# Binder mutations at the interface with a bacterial alkylhydroperoxidase

The target is a bacterial alkylhydroperoxidase.

Target sequence: MKLRIKLSENGNSPFEKLIGHNNEILQKWIELESAVFNNSSLSNNLLEQVRRTLAFGNECEYCMVKGGKPNLNEEQIREQIATAFAETYALDHRSIVESHFSTLKEVFSDKEISELCSFISFITACQKLGRIYNLTEEFQENKLTTIKELKNNFC

Starting minibinder sequence: MTKEELLKKVEEMNLEERKEYLKEVMEKYEEKHGYEPNLYAFELSKKDIKALVNFIYELLKRIQ

Predicted starting complex, target first:
Amino acid sequence: MKLRIKLSENGNSPFEKLIGHNNEILQKWIELESAVFNNSSLSNNLLEQVRRTLAFGNECEYCMVKGGKPNLNEEQIREQIATAFAETYALDHRSIVESHFSTLKEVFSDKEISELCSFISFITACQKLGRIYNLTEEFQENKLTTIKELKNNFC
Amino acid sequence: MTKEELLKKVEEMNLEERKEYLKEVMEKYEEKHGYEPNLYAFELSKKDIKALVNFIYELLKRIQ
């Protein structure tokens, strides 16, 4: 066993069960996740490419294996800029400056930028938790997976 | 190499040389990490040399 803490009884995935030692925190986490993923005006494909990019920059092994490498369309300027921004954030968010936002504003509205930054920050929190709890690829390959848990993998 | 030394090095380059240098750093990063950073980071940062240098510096730290 390689996890840094035990899994709780609350949640549908190993990741959720790590948060679920406090069920109220878990429920609010799930609500925020739903808002960030389901209520965005950004396309699902753009968000998926951003998430995959963040996994490598944040060095989350579980996330890298589950999501795979980004698959960017060179003709999709919005995807290219969003993933480049996410990569910059993951390497050192403290290096983000006005010129980065000037470039974002060329192709995104303020609403879309707010949604993108919220998504990036939420995903980063998830990936950092996975990393610090030592949630590794072996948990995807059935050490903790039962038939009940197969439907609930994410990140 | 310090960030200040990197800045001086990059300041001596023209725009095309800066893009090529970033590509070289990204290739070394990919060799170590199995993932190639998005070269569009150049387009994101090219108008602000300090932003570009910061990006390159962070990649170099992770190549060590």

All structures and changes in binding described here are computed predictions, not measurements.

## The central loop and helix 3

With L44R, F55L and R62M applied, predicted binding to the target is greatly reduced. In the parent, here the starting design, loop residue Leu44 rests against target Ala84, Phe85, His100 and Thr103. On binder helix 3, Phe55 covers target Glu87, Thr88 and Leu91, and Arg62 hydrogen-bonds to the Leu91 backbone. The variant cannot be placed reliably. Burying a charge at position 44 may be costly, but the mutations cannot be separated.

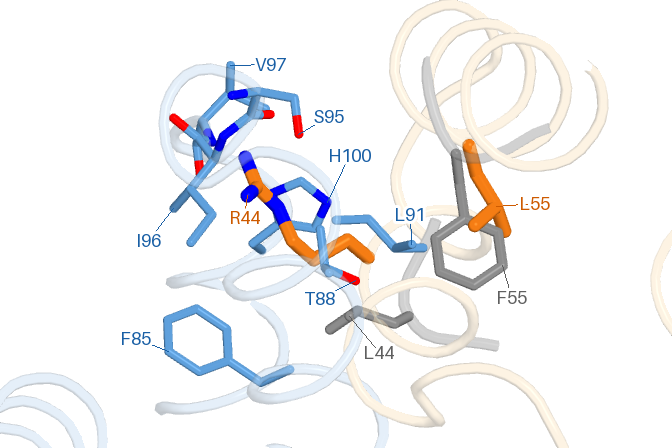
L44R and F55L laid onto the parent's pose near target Phe85, Leu91 and His100, with old side chains gray, new ones orange and target residues blue. In every panel, a dashed line is a polar contact in that particular model; the text goes by what most predictions agree on, which may be fewer bonds.

The combination N38T, A41M and F55Y weakens the predicted interaction. The parent's loop residue Asn38 hydrogen-bonds to target Gln80, Thr83 and, through its backbone, Glu87; threonine keeps only a bond to Gln80. Binder Met41 leans on target Ala84, but Tyr55 loses target Thr88 and Leu59 leaves target Leu91. The added contact apparently does not repay these losses.

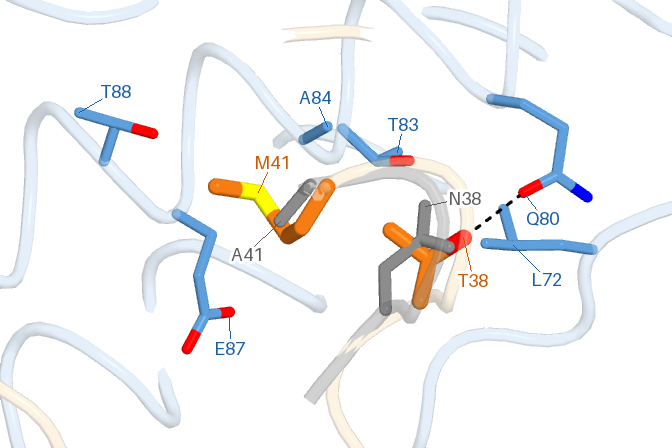
N38T and A41M beside target Gln80, Thr83, Ala84 and Glu87.

Given G34Q, Y40W and D48G, the binder is predicted to bind much worse. In the parent's loop, the Gly34 backbone bonds to target Lys69, Tyr40 lies against target Ile77, Gln80 and Ile81, and Asp48 bonds to target Ser99. No dependable arrangement emerges for the variant, which removes the Asp48 carboxylate and may also crowd position 40.

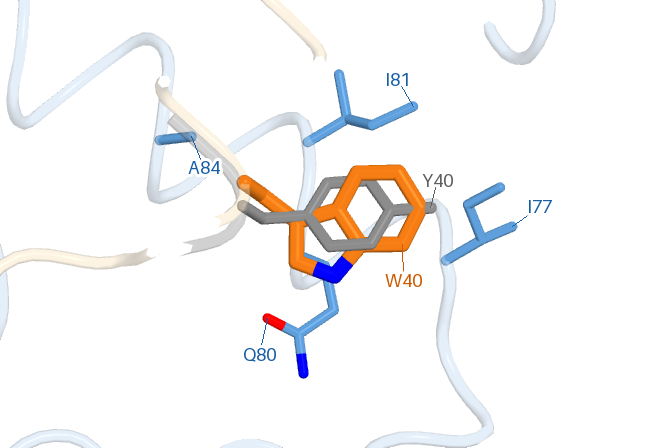
Y40W with target Ile77, Gln80, Ile81 and Ala84.

With P37M, S45I and L59Y, modelled binding falls sharply. Binder loop residues Pro37 and Ser45 only graze target Glu87 and His100, while Leu59 on helix 3 meets target Leu91. The variant's placement is uncertain, so any explanation, such as added bulk or a loop loosened by losing proline, is conjecture.

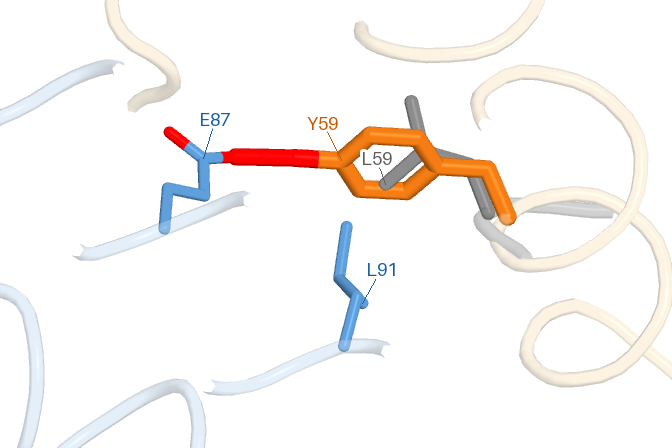
L59Y near target Glu87 and Leu91.

G34P, A41L and E58R together greatly weaken the computed interaction, and the complex is again unresolved. Proline restricts the backbone with which binder Gly34 reaches target Lys69, and leucine enlarges Ala41 beside target Ala84. On helix 3, arginine might suit the nearby target Asp92, but any benefit is hidden in this combination.

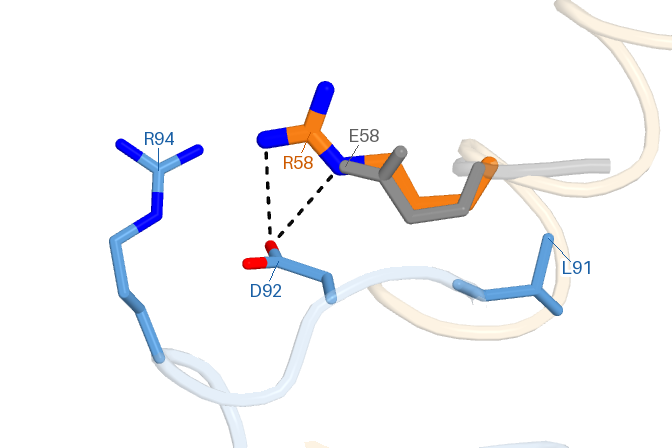
E58R beside target Leu91, Asp92 and Arg94.

If the binder is given E58L alone, it is predicted to bind better. Binder Glu58 touches target Leu91 and Asp92, bringing like charges together. Leucine keeps those contacts, presumably removing the repulsion while offering Leu91 a nonpolar partner. Binder Arg62 moves its hydrogen bond to the target Gly57 backbone, and Asn54 leaves target Ser95. This variant becomes the parent.

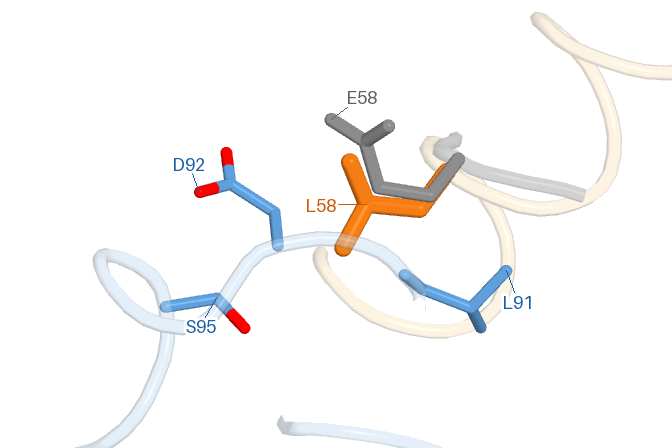
E58L with target Leu91, Asp92 and Ser95.

## The loop and the preceding helices

With M26L, H33K and A41V applied, predicted binding is enhanced. On binder helix 2, position 26 remains out of steady contact, whereas Lys33 forms a new salt bridge with target Glu59. In the loop, Val41 settles against target Ala84 and Glu87, although Tyr40 loses target Ile77. Both the charge pair and the closer fit may contribute, and all three mutations enter the parent.

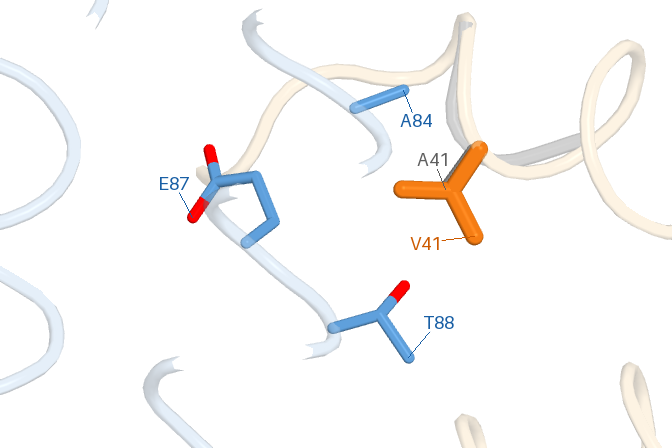
A41V beside target Ala84, Glu87 and Thr88.

The set K33Y, N38Q and E43Y greatly weakens the predicted interaction, leaving no trustworthy model of the complex. Tyr33 cannot form the salt bridge to target Glu59, and the longer Gln38 may misalign the loop's bonds to target Gln80 and Thr83. Binder Glu43 only brushes target Thr103 in the parent, so its role is unclear.

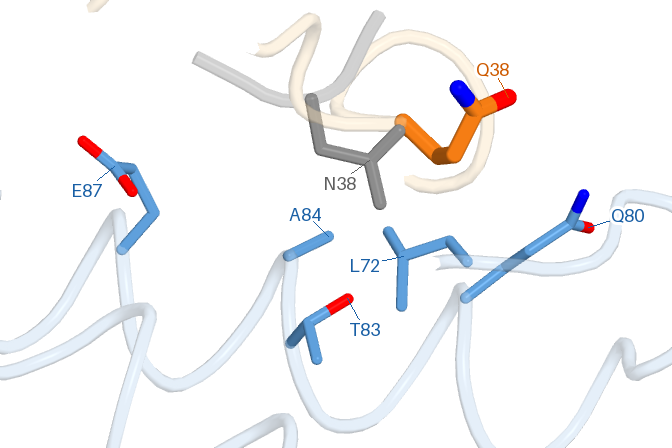
N38Q with target Leu72, Gln80, Thr83 and Glu87.

Given Y35W, F42W and K50E, the binder is expected to bind worse. Loop residue Tyr35 lies against target Phe56 and Pro70 and hydrogen-bonds to Glu87. Tryptophan keeps the nonpolar contacts and adds target Lys69, but loses Glu87, while binder Asn38 loses its bond to target Gln80. Binder positions 42 and 50 make no steady contact either way, so the lost hydrogen bonds are a plausible cause.

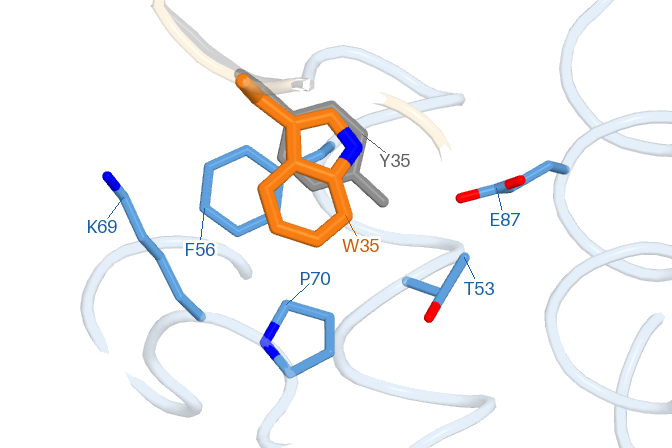
Y35W among target Phe56, Lys69, Pro70 and Glu87.

With V41L alone, predicted binding is greatly reduced. Leucine touches target Ala84 and Glu87 as valine does, and the loop gains some contacts. However, binder Asn38 loses its backbone bond to target Glu87, and Lys47 its salt bridge to target Glu106. The longer side chain may displace the loop, consistent with the earlier Met41 and Leu41 variants.

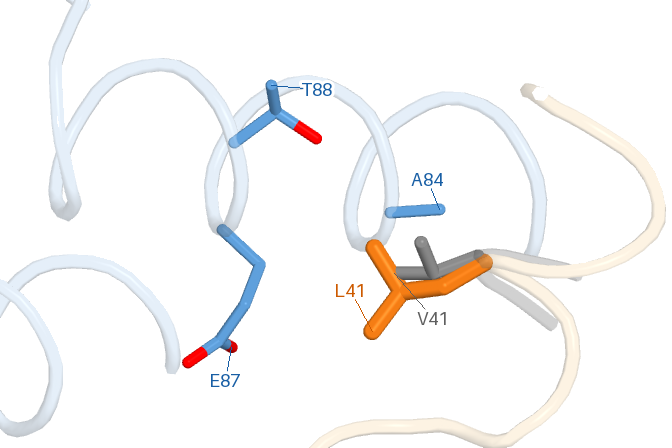
V41L beside target Ala84, Glu87 and Thr88.

E11K, E30W and N38T together weaken the modelled interaction. Neither Lys11 on binder helix 1 nor Trp30 on helix 2 steadily reaches the target. Thr38 gains target Ala84 but again loses the bonds to Thr83 and Glu87, and binder Arg62 gives up its salt bridge to target Glu59. In this orientation, threonine seems a poor substitute for asparagine.

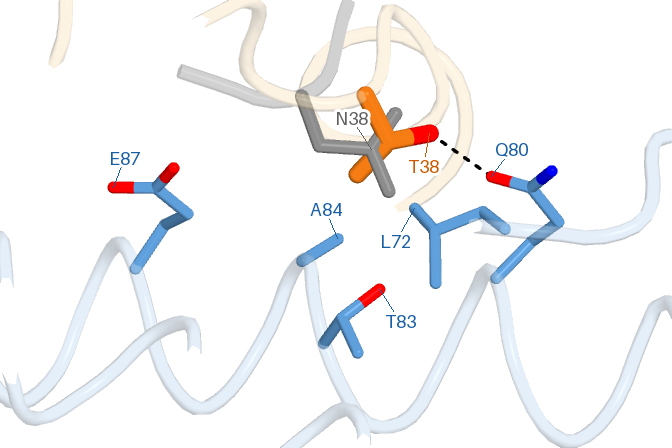
N38T with target Gln80, Thr83, Ala84 and Glu87.

## Helix 3 and the adjoining loop

If given E43Y, L58M and R62T, the binder is predicted to bind much worse. Tyr43 and Met58 reproduce the parent's contacts. Binder Arg62, however, bonds to the backbones of target Gly57 and Ala90 and pairs with Glu59, whereas the short, neutral threonine merely grazes target Leu91. This is the most visible loss.

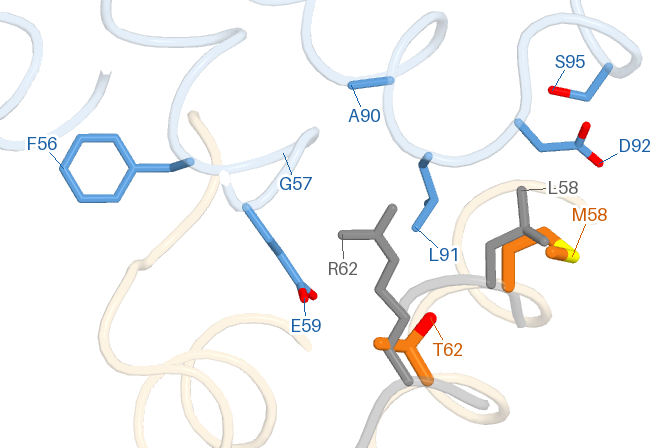
R62T and L58M near target Gly57, Glu59, Ala90, Leu91 and Asp92.

With A51V applied, computed binding drops steeply. Ala51, on binder helix 3, sits lightly against target Val97, Ser99 and His100. Valine presses on His100, and binder Leu44 loses a backbone bond to target Thr103. The site may be too tight for a branched side chain, although the contacts hardly explain so large an effect.

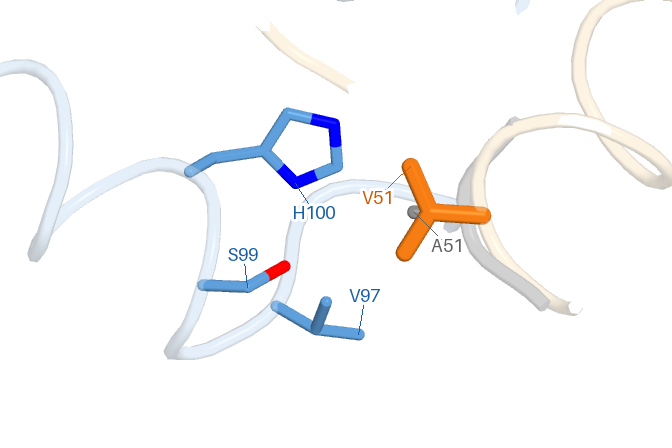
A51V facing target Val97, Ser99 and His100.

R62T by itself weakens the predicted interaction. The bonds to target Gly57 and Ala90 and the salt bridge to Glu59 again disappear, suggesting that arginine's reach and charge matter here. The loss is smaller than in the triple mutant, so E43Y, L58M or both probably add to the cost there.

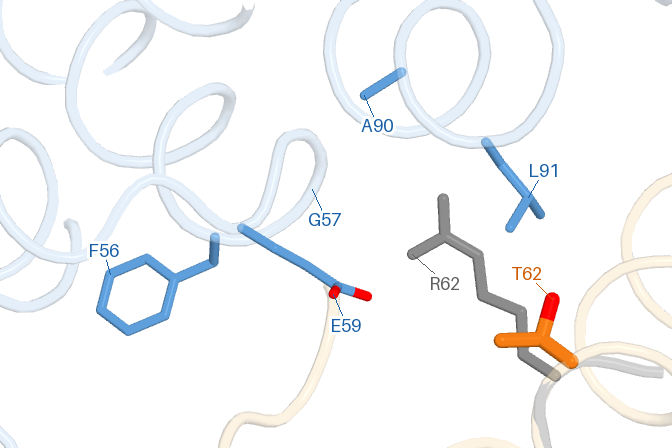
R62T with target Gly57, Glu59, Ala90 and Leu91.

Given S45G, the binder is expected to bind about as well as before. Loop residue Ser45 only skims target His100, so glycine gives up little. Binder contacts with target Lys69 and Ile77 appear as the Glu106 salt bridge goes, perhaps balancing out. The parent keeps serine.

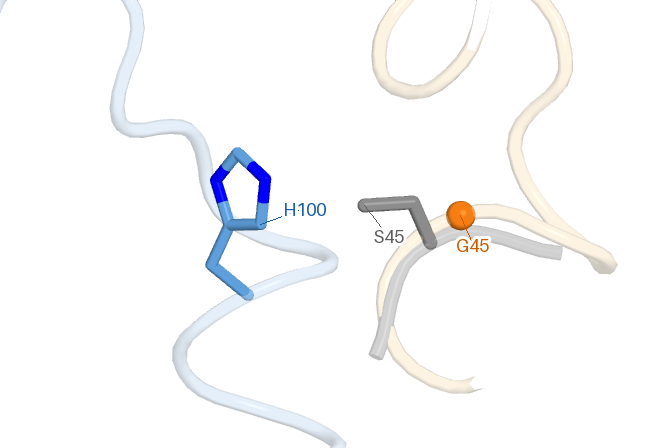
S45G near target His100.

## Helix 2 and the central loop

With E30W, Y35W and N38T applied together, predicted binding is enhanced. The binder shifts on the target. Trp30, where glutamate made no steady contact, covers target Phe56 and Leu91 and hydrogen-bonds to Glu87. Trp35 exchanges target Pro70 and Glu87 for Met64 and Leu150 while keeping Phe56. Thr38 nestles among target Leu72, Thr83 and Ala84 and bonds to Glu87 through both backbone and side chain. Binder Tyr29 and Leu39 join the interface, while Val41 withdraws.

Each mutation has appeared in a variant predicted to bind worse, so their value seems to depend on context: Trp30 may take over the Glu87 bond that Tyr35 vacates. All three enter the parent.

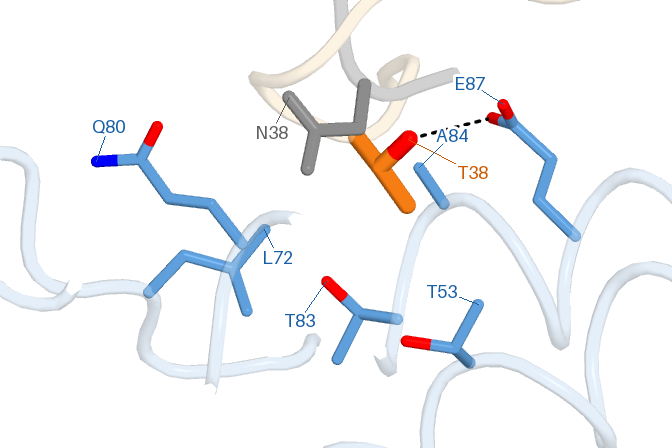
N38T among target Leu72, Thr83, Ala84 and Glu87.

L26F greatly weakens the predicted interaction. Leu26, on binder helix 2, now lightly touches target Glu87 and Leu91. Phenylalanine presses against Glu87 and the binder moves, restoring some loop contacts with target Ala84 but separating Trp30 from target Glu87 and Tyr29 from target Leu91. The ring probably competes with Trp30 for space.

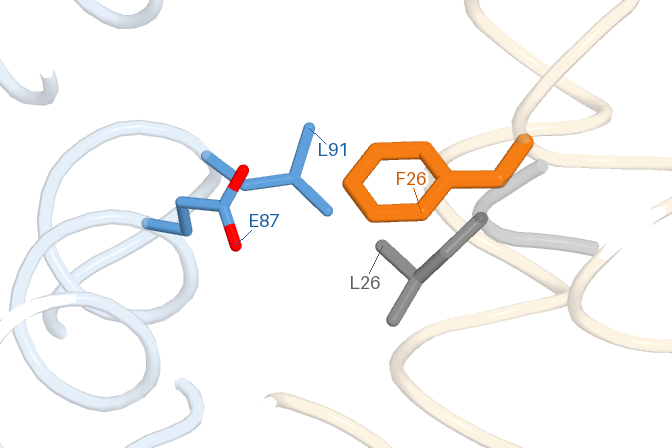
L26F beside target Glu87 and Leu91.

If given T38S, L39E and F42W, the binder is predicted to bind worse. Ser38 retains only the backbone bond to target Glu87. Glu39 loses leucine's contacts with target Leu72, Glu74 and Gln80, possibly through repulsion by Glu74. Trp42 leaves the site that Phe42 fills among target Ile81, Ala84, Phe85, His100 and Thr103. The binder's Trp30 and Trp35 slide toward target Phe154, apparently without compensating for the detached loop.

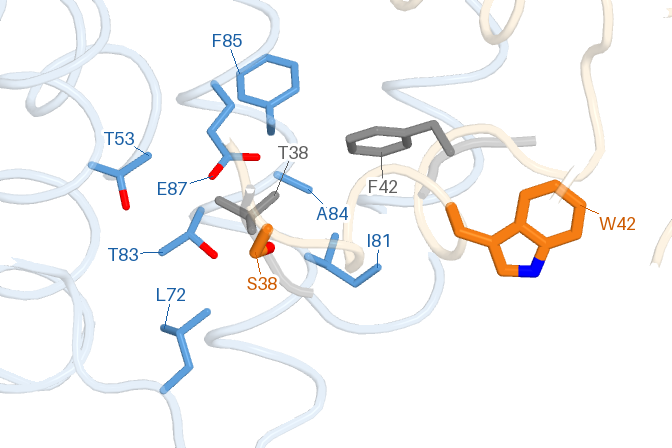
T38S and F42W near target Leu72, Ile81, Phe85 and Glu87.

## The interface as a whole

The best design carries M26L, E30W, H33K, Y35W, N38T, A41V and E58L. Its interface is modelled with confidence, and it is predicted to bind far better than the starting design.

Final sequence: MTKEELLKKVEEMNLEERKEYLKEVLEKYWEKKGWEPTLYVFELSKKDIKALVNFIYLLLKRIQ

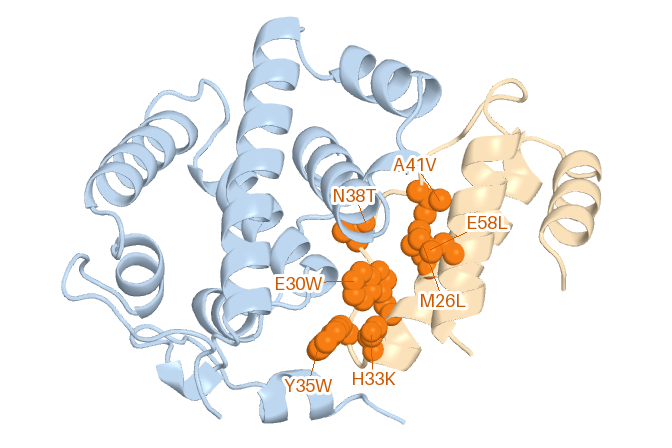
The final complex, with the target pale blue, the binder pale orange and side chains that differ from the start as orange spheres.

The predictions favor aromatic and aliphatic side chains on the target's nonpolar patches. Binder Trp30 and Trp35 share target Phe56, Tyr40 and Phe42 cover the Ile81 region, and Leu39 meets Leu72. Binder Tyr29, Phe55 and Leu59 surround target Leu91, and leucine is preferred to glutamate at position 58, beside target Asp92.

The favored polar partners are hydrogen-bond donors at binder positions 30 and 38 for target Glu87, Lys33 for target Glu59, Glu36 for target Lys69, Ser45 and Asp48 for target Ser99, and a long arginine at position 62 to reach the target backbone. Trp30, Trp35 and Thr38 are supported only as a set.

The predictions disfavor shortening Arg62, altering Thr38, Leu39 and Phe42 together, and adding bulk beyond Leu26, Val41 or Ala51, although positions 41, 51 and 62 are tested only before the binder shifts.